# Swaps in a minibinder against a Saccharothrix DUF5753 protein

The target is a DUF5753 domain-containing protein from Saccharothrix.

Target sequence: MTAGETSIARFVSRLGRSQAKVEVLDLVRLMGQGRQLELDERKATSVAVYEPMSVPPALRTPEYSAALGVEHRDVEVLRDRLCVFYLHEAALHARVGDDEVMAGQLRALVDSPWPVRLVTFAVGGGACLLRPFEYLEFVDEPPVAYVGEHPDVAGGHREALAELDRLALSELASRLFLLERAGVFAAS

Starting binder: SEEEREDEATYRLLKRVYRNLKREYRAAVESGEVSEDELFDMLRDVRSARRTLKLFKQFIKDR

Structure prediction before any mutation:
Amino acid sequence: MTAGETSIARFVSRLGRSQAKVEVLDLVRLMGQGRQLELDERKATSVAVYEPMSVPPALRTPEYSAALGVEHRDVEVLRDRLCVFYLHEAALHARVGDDEVMAGQLRALVDSPWPVRLVTFAVGGGACLLRPFEYLEFVDEPPVAYVGEHPDVAGGHREALAELDRLALSELASRLFLLERAGVFAAS
Amino acid sequence: SEEEREDEATYRLLKRVYRNLKREYRAAVESGEVSEDELFDMLRDVRSARRTLKLFKQFIKDR
């Protein structure tokens, strides 16, 4: 359950059978369609993403997305943003589709236009227990966080990113790790 | 309390939603390139977000 859902449910309950209830429910539906994430990404000066158990949506190949049963993400909004992606090693072992899909996905991470940094089990096994999130910073506004396409009002994301930055491999070491993993899937 | 923190955070979220929608509407008007039907729908959403924010503010006051 995302943060704020209980608060909204209580609020909607208090509205009864009013016309205002219809407007509120329509707004909540609009909020859940990724509209706010896209608008915030357009304004952000920087975007940081963490995914513990799967490849971050913006870095997915179409084949990987299809194998997960999800819509493939259009990344045009991120093209000119300062982005960094943290990925836990667990995501490289959680099989999605067949070996060809995985090998292709890992090669795409190697060729990513944005920094990809890995947290390995050896230095950060507990990090795989952190929820996925996207963290956006702005010039003149407070930062915001998302879990999927839903805003997340829970705190702690800045601290989580600082820990991820401390634990993660460098870009170069991460690229070498990914190349080795892609080779494993290609050989099988 | 945790409930009060959740309500305050939800208020800030609704306020951010309203501001984002209003900014997009203003940009669409200024561009002159958005259809009249789309502008109408955008303005409806802005007004809905504004009213929701106002009602939610009253909701947390009435606790």

All structures and effects on binding described here are computed, not measured.

## Arg12 to Glu

Binder Arg12, on the first helix, has no lasting target contact. With Glu there, computed binding goes up, and this mutant becomes the template. Glu12 grazes target Pro142, whose backbone gains a hydrogen bond from binder Arg16, although Arg16 loses its salt bridge to target Asp40. Less positive charge nearby may help position Arg16.

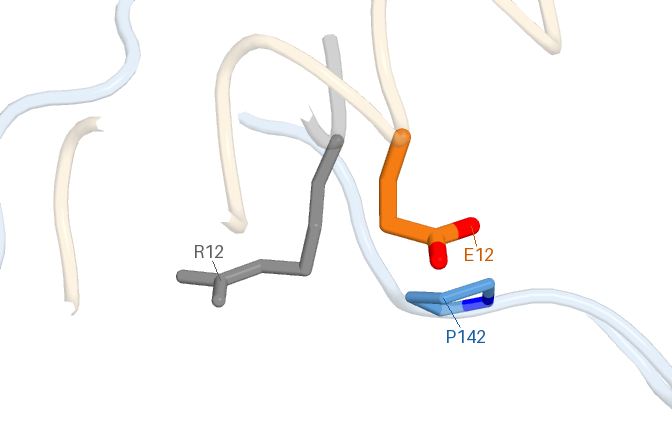
Arg12 to Glu beside target Pro142, with the old side chain gray, the new one orange and target residues blue. Throughout, dashed lines are the polar contacts of just the one model drawn; the text follows the consensus of the predictions, so the two can differ.

## Asp7 to Gln, Leu13 to Phe, Arg63 to Glu

Binder Asp7 hydrogen-bonds to target Ser7 and pairs with target Arg10, which the binder's terminal Arg63 also approaches. Leu13 packs against target Met31, Pro151 and Val153. Computed binding falls sharply, so the template stays. Glu63 bridges to Arg10, but Gln7 only skims its former partners, and Phe13 trades Met31 and Val153 for target Gln36. Lost charge at 7 or excess bulk at 13 could be responsible.

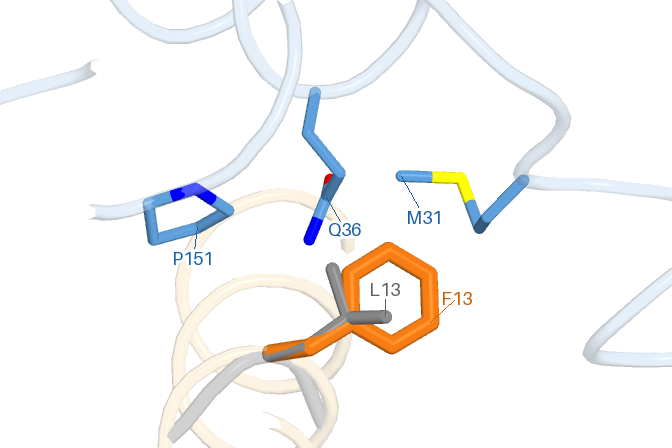
Leu13 to Phe near target Met31, Gln36 and Pro151, with the old binder laid onto the new pose.

## Ser48 to Ile

On the binder's second helix, Ser48 just reaches target Glu23. The swap raises computed binding and is carried forward. Ile48 rests against Glu23, probably because its larger, nonpolar side chain can cover the carbon stem of the glutamate.

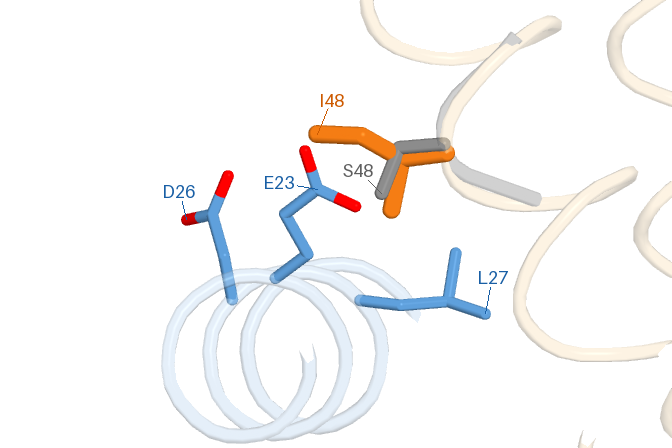
Ser48 to Ile with target Glu23, Asp26 and Leu27.

## Leu14 to Phe

Binder Leu14 makes only glancing contact with target Leu27 and Met31. Computed binding goes up, and Phe14 joins the template. The ring packs against both residues and also target Ile8 and Phe11, apparently filling a hydrophobic hollow that leucine leaves partly empty.

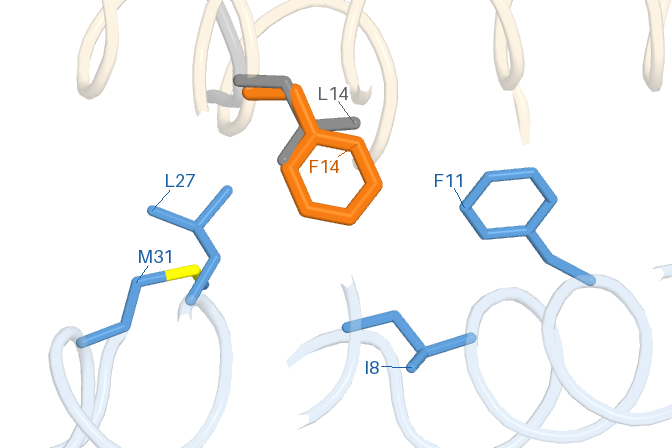
Leu14 to Phe among target Ile8, Phe11, Leu27 and Met31.

## Glu30 to Ala

Binder Glu30 has no regular partner on the target. Computed binding holds about level, and the swap is not kept. Ala30 is also out of reach, which likely explains the indifference.

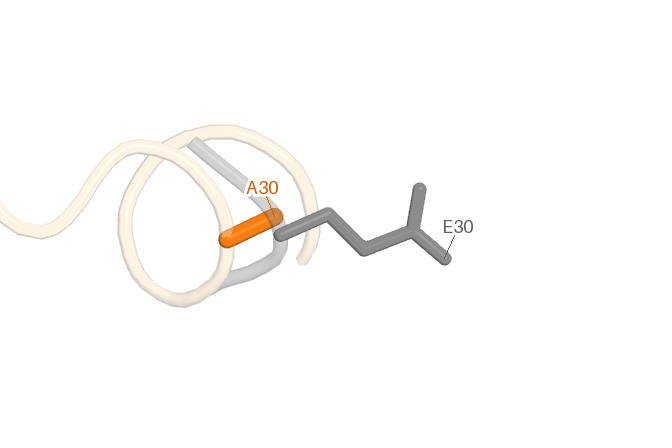
Glu30 to Ala, with no target residue close enough to draw.

## Arg16 to Ala

Binder Arg16 lies against target Asp40, Phe138 and Val144, near Lys43. It forms a salt bridge with target Glu141 and a hydrogen bond to the Pro142 backbone. This mutant's computed binding drops steeply, and the template keeps Arg16. Alanine merely brushes target Gln36. A new bridge from binder Arg23 to Glu141 seems a poor substitute for a long, positive side chain inside this acidic site.

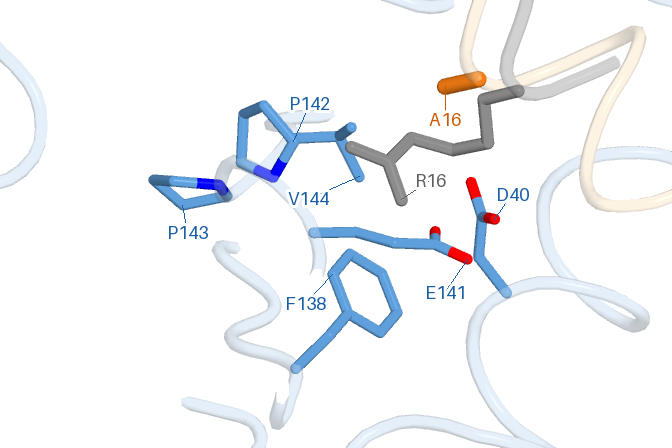
Arg16 to Ala with target Asp40, Phe138, Glu141, Pro142 and Val144.

## Arg5 to Leu, Val17 to Leu, Glu24 to Arg

Binder Arg5 hydrogen-bonds to the backbone of target Val153, and Val17 packs against target Met31 and Gln36. Glu24 pairs with target Arg35 and touches Leu39. Computed binding goes far down, and all three swaps are dropped. Leu17 adds contact with target Leu27, but Leu5 loses touch and Arg24 faces the like-charged Arg35. Repulsion is a plausible cause, though this mutant cannot separate the swaps.

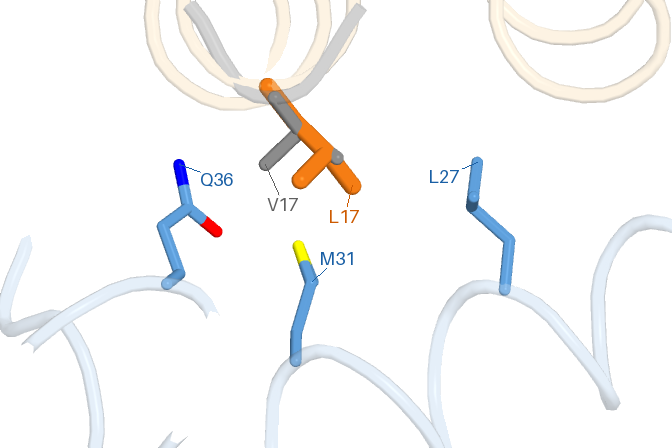
Val17 to Leu near target Leu27, Met31 and Gln36.

## Val17 to Ala, Arg44 to Phe, Phe59 to Tyr

Binder Val17 touches target Met31 and Gln36, Arg44 bridges to target Asp26, and Phe59 lies against target Arg10, Phe11 and Arg14. The result is a large fall in computed binding, and the template stands. Ala17 retains only Met31, Phe44 finds no partner, and Tyr59 leaves Arg10. Thinner packing and the missing salt bridge may both contribute.

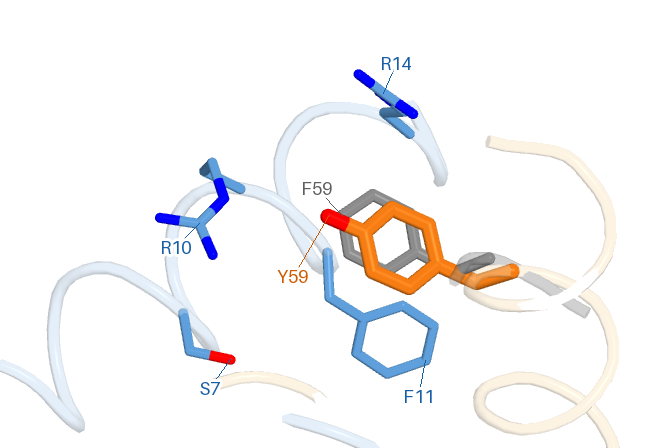
Phe59 to Tyr with target Ser7, Arg10, Phe11 and Arg14.

## Glu3 to Leu

Binder Glu3 leans on target Arg10 and forms a salt bridge with it. Computed binding scarcely moves, so Glu3 stays. Leucine makes only faint contact with Arg10. The bridge appears dispensable, perhaps because binder Asp7 pairs with the same arginine.

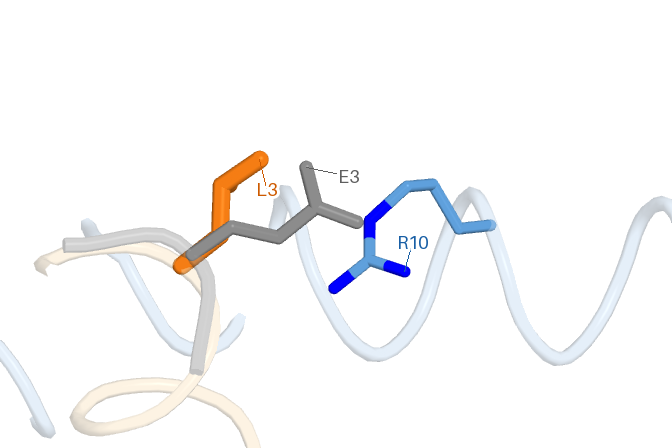
Glu3 to Leu beside target Arg10.

## Glu24 to Lys

Binder Glu24 pairs with target Arg35 and rests on Leu39. Reversing its charge sends computed binding sharply down, and the swap is discarded. Lys24 loses Leu39 and puts a positive charge beside Arg35. Turning attraction into repulsion is the likely cause, and could also account for the earlier mutant carrying Arg24.

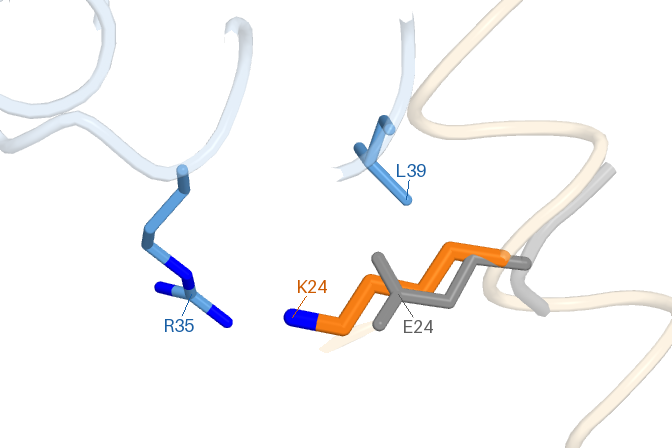
Glu24 to Lys near target Arg35 and Leu39.

## Arg19 to His

Binder Arg19 sits at the fringe of target Glu141. Computed binding is essentially unchanged, as is the template. His19 has no lasting contact, suggesting that this edge position contributes little.

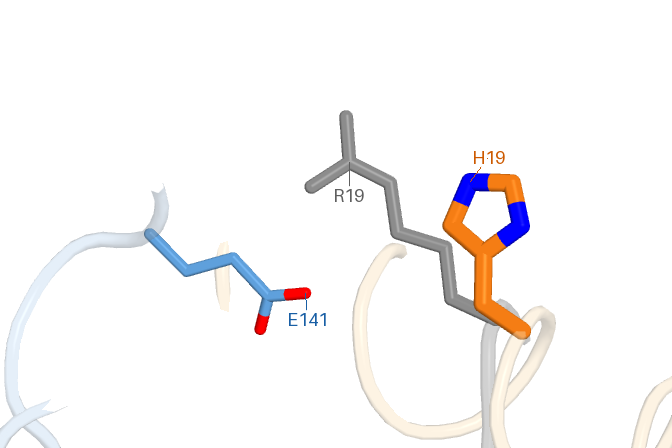
Arg19 to His near target Glu141.

## Arg23 to Met, Asp45 to Asn, Phe59 to Tyr

Binder Arg23 is near the like-charged target Lys43. Asp45 is similarly close to target Asp26 and touches Leu30, while Phe59 contacts target Arg10, Phe11 and Arg14. Together the swaps lift computed binding, giving a new template. Met23 grazes Lys43, Asn45 keeps Leu30, and Tyr59 keeps Phe11 and Arg14. Relief of charge repulsion may explain the gain, but no swap is isolated here.

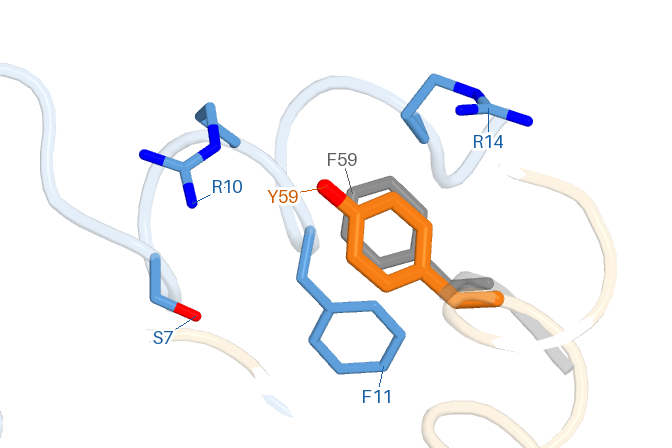
Phe59 to Tyr alongside target Ser7, Arg10, Phe11 and Arg14.

## Arg19 to Lys, Thr52 to Val, Phe56 to Met

Binder Arg19 skims target Glu141, Thr52 packs against target Val24 and Leu27, and Phe56 meets target Phe11. Computed binding goes down, and the mutant is set aside. All three replacements keep those partners, and Val52 adds target Glu23, while binder Ala49 loses Leu27. The contacts offer no clear explanation, although methionine may fit Phe11 less well than a ring does.

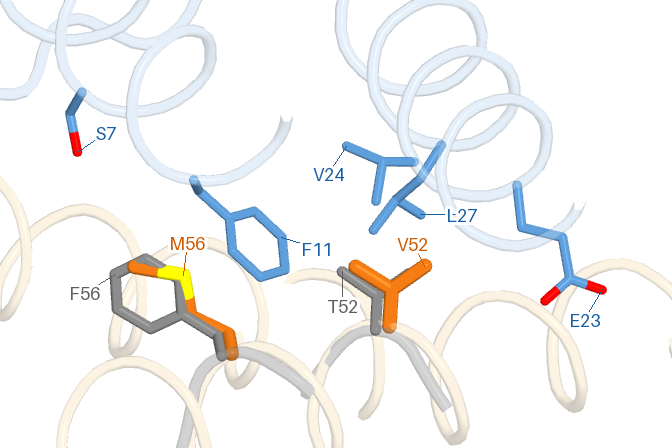
Thr52 to Val and Phe56 to Met with target Ser7, Phe11, Glu23, Val24 and Leu27.

## Asp7 to Ser, Arg51 to Tyr, Tyr59 to Arg

Binder Asp7 engages target Ser7 and Arg10, Arg51 bridges to target Glu23, and Tyr59 lies against target Phe11 and Arg14. Computed binding plunges, and none of the swaps is adopted. The predicted placement is too uncertain to read new contacts from. Removing salt-bridging charges while adding arginine to an already positive patch is a possible cause.

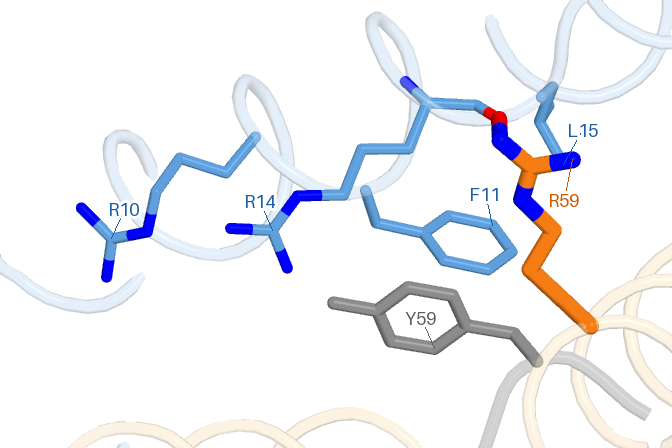
Tyr59 to Arg with target Arg10, Phe11, Arg14 and Leu15.

## Leu55 to Pro

Leu55, within the binder's second helix, packs against target Phe11. With proline, computed binding is much lower, so leucine remains. Pro55 still touches Phe11, but binder Phe14, Leu21 and Ala49 lose target Phe11, Leu30 and Leu27, respectively. Proline cannot donate a backbone hydrogen bond and probably distorts the helix, disturbing packing well beyond its own position.

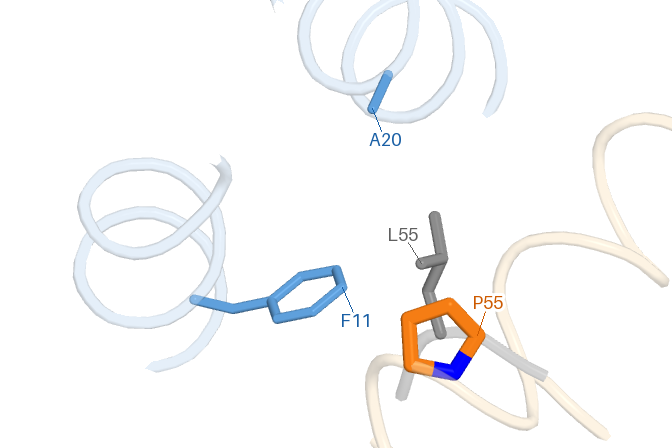
Leu55 to Pro near target Phe11 and Ala20.

## Tyr59 to Phe

Binder Tyr59 contacts target Phe11 and Arg14. Reverting it leaves computed binding about the same, and the template retains tyrosine. Phe59 keeps both partners and regains target Arg10. Either ring seems to serve, so the earlier gain more likely comes from Met23, Asn45 or both.

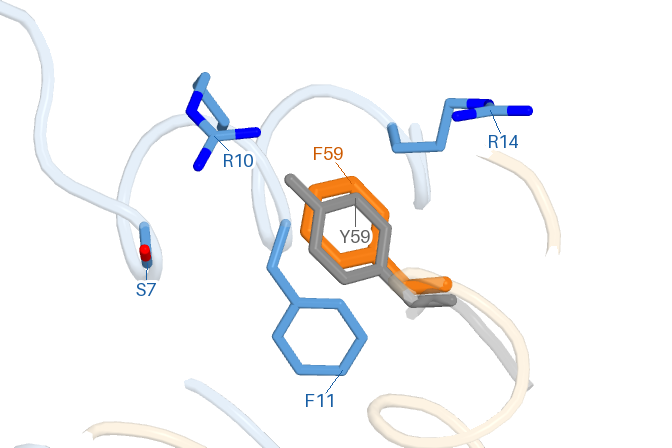
Tyr59 to Phe with target Ser7, Arg10, Phe11 and Arg14.

## Arg16 to Lys

In this template, binder Arg16 bridges to target Asp40 and Glu141, packs against Phe138 and hydrogen-bonds to the Pro142 backbone. Computed binding shows no real change, and arginine stays. Lys16 preserves the salt bridges and Phe138 contact and touches target Val144, but lacks the backbone bond. Given the alanine result, length and positive charge appear to be what matter.

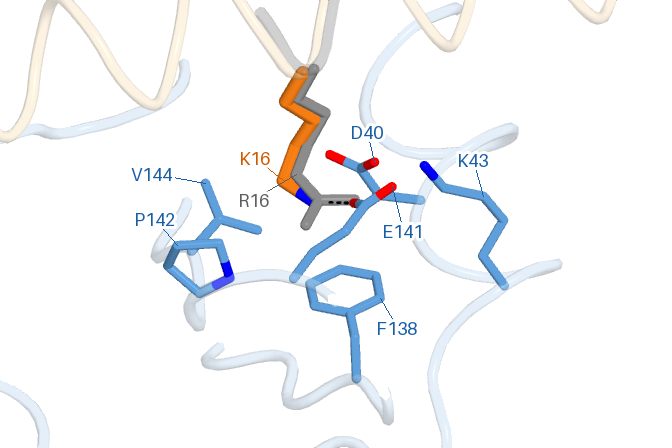
Arg16 to Lys among target Asp40, Lys43, Phe138, Glu141, Pro142 and Val144.

## The resulting design

The best design carries Glu12, Phe14, Met23, Asn45, Ile48 and Tyr59. Its computed binding is far above that of the starting binder, and its interface is predicted with confidence.

Final binder: SEEEREDEATYELFKRVYRNLKMEYRAAVESGEVSEDELFDMLRNVRIARRTLKLFKQYIKDR

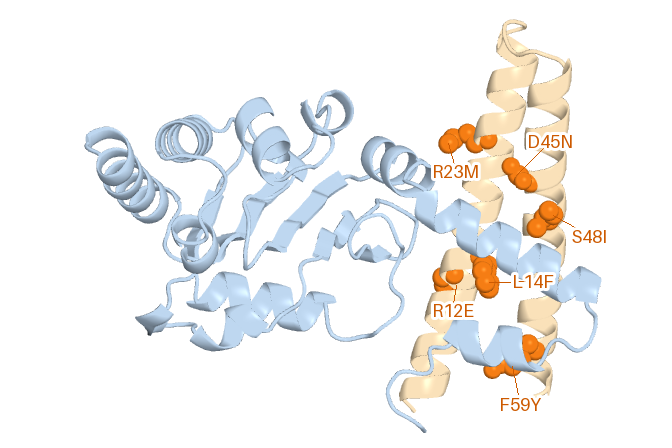
The whole final complex, with the target pale blue, the binder pale orange and side chains that differ from the start as orange spheres.

## What the predictions favor

The predictions favor a hydrophobic center with matched charges around it. Binder position 14 prefers Phe to Leu against target Ile8, Phe11, Leu27 and Met31, and position 48 prefers Ile to Ser beside target Glu23. Binder Leu55, Phe56 and either Phe or Tyr at 59 cover target Phe11.

The clearest charge requirements are Arg or Lys at binder position 16, facing target Asp40 and Glu141, and Glu at 24, facing target Arg35. Glu is favored over Arg at binder position 12. Neutral residues at 23 and 45 look useful, though they are tested only together. Binder Asp7, Leu13, Val17, Arg44 and Arg51 are prudent to keep, but the evidence comes from combined swaps. Positions 3, 19 and 30 tolerate the single swaps tried.

The predictions argue against a positive residue at binder position 24, shrinking position 16 to alanine, and proline within the second helix.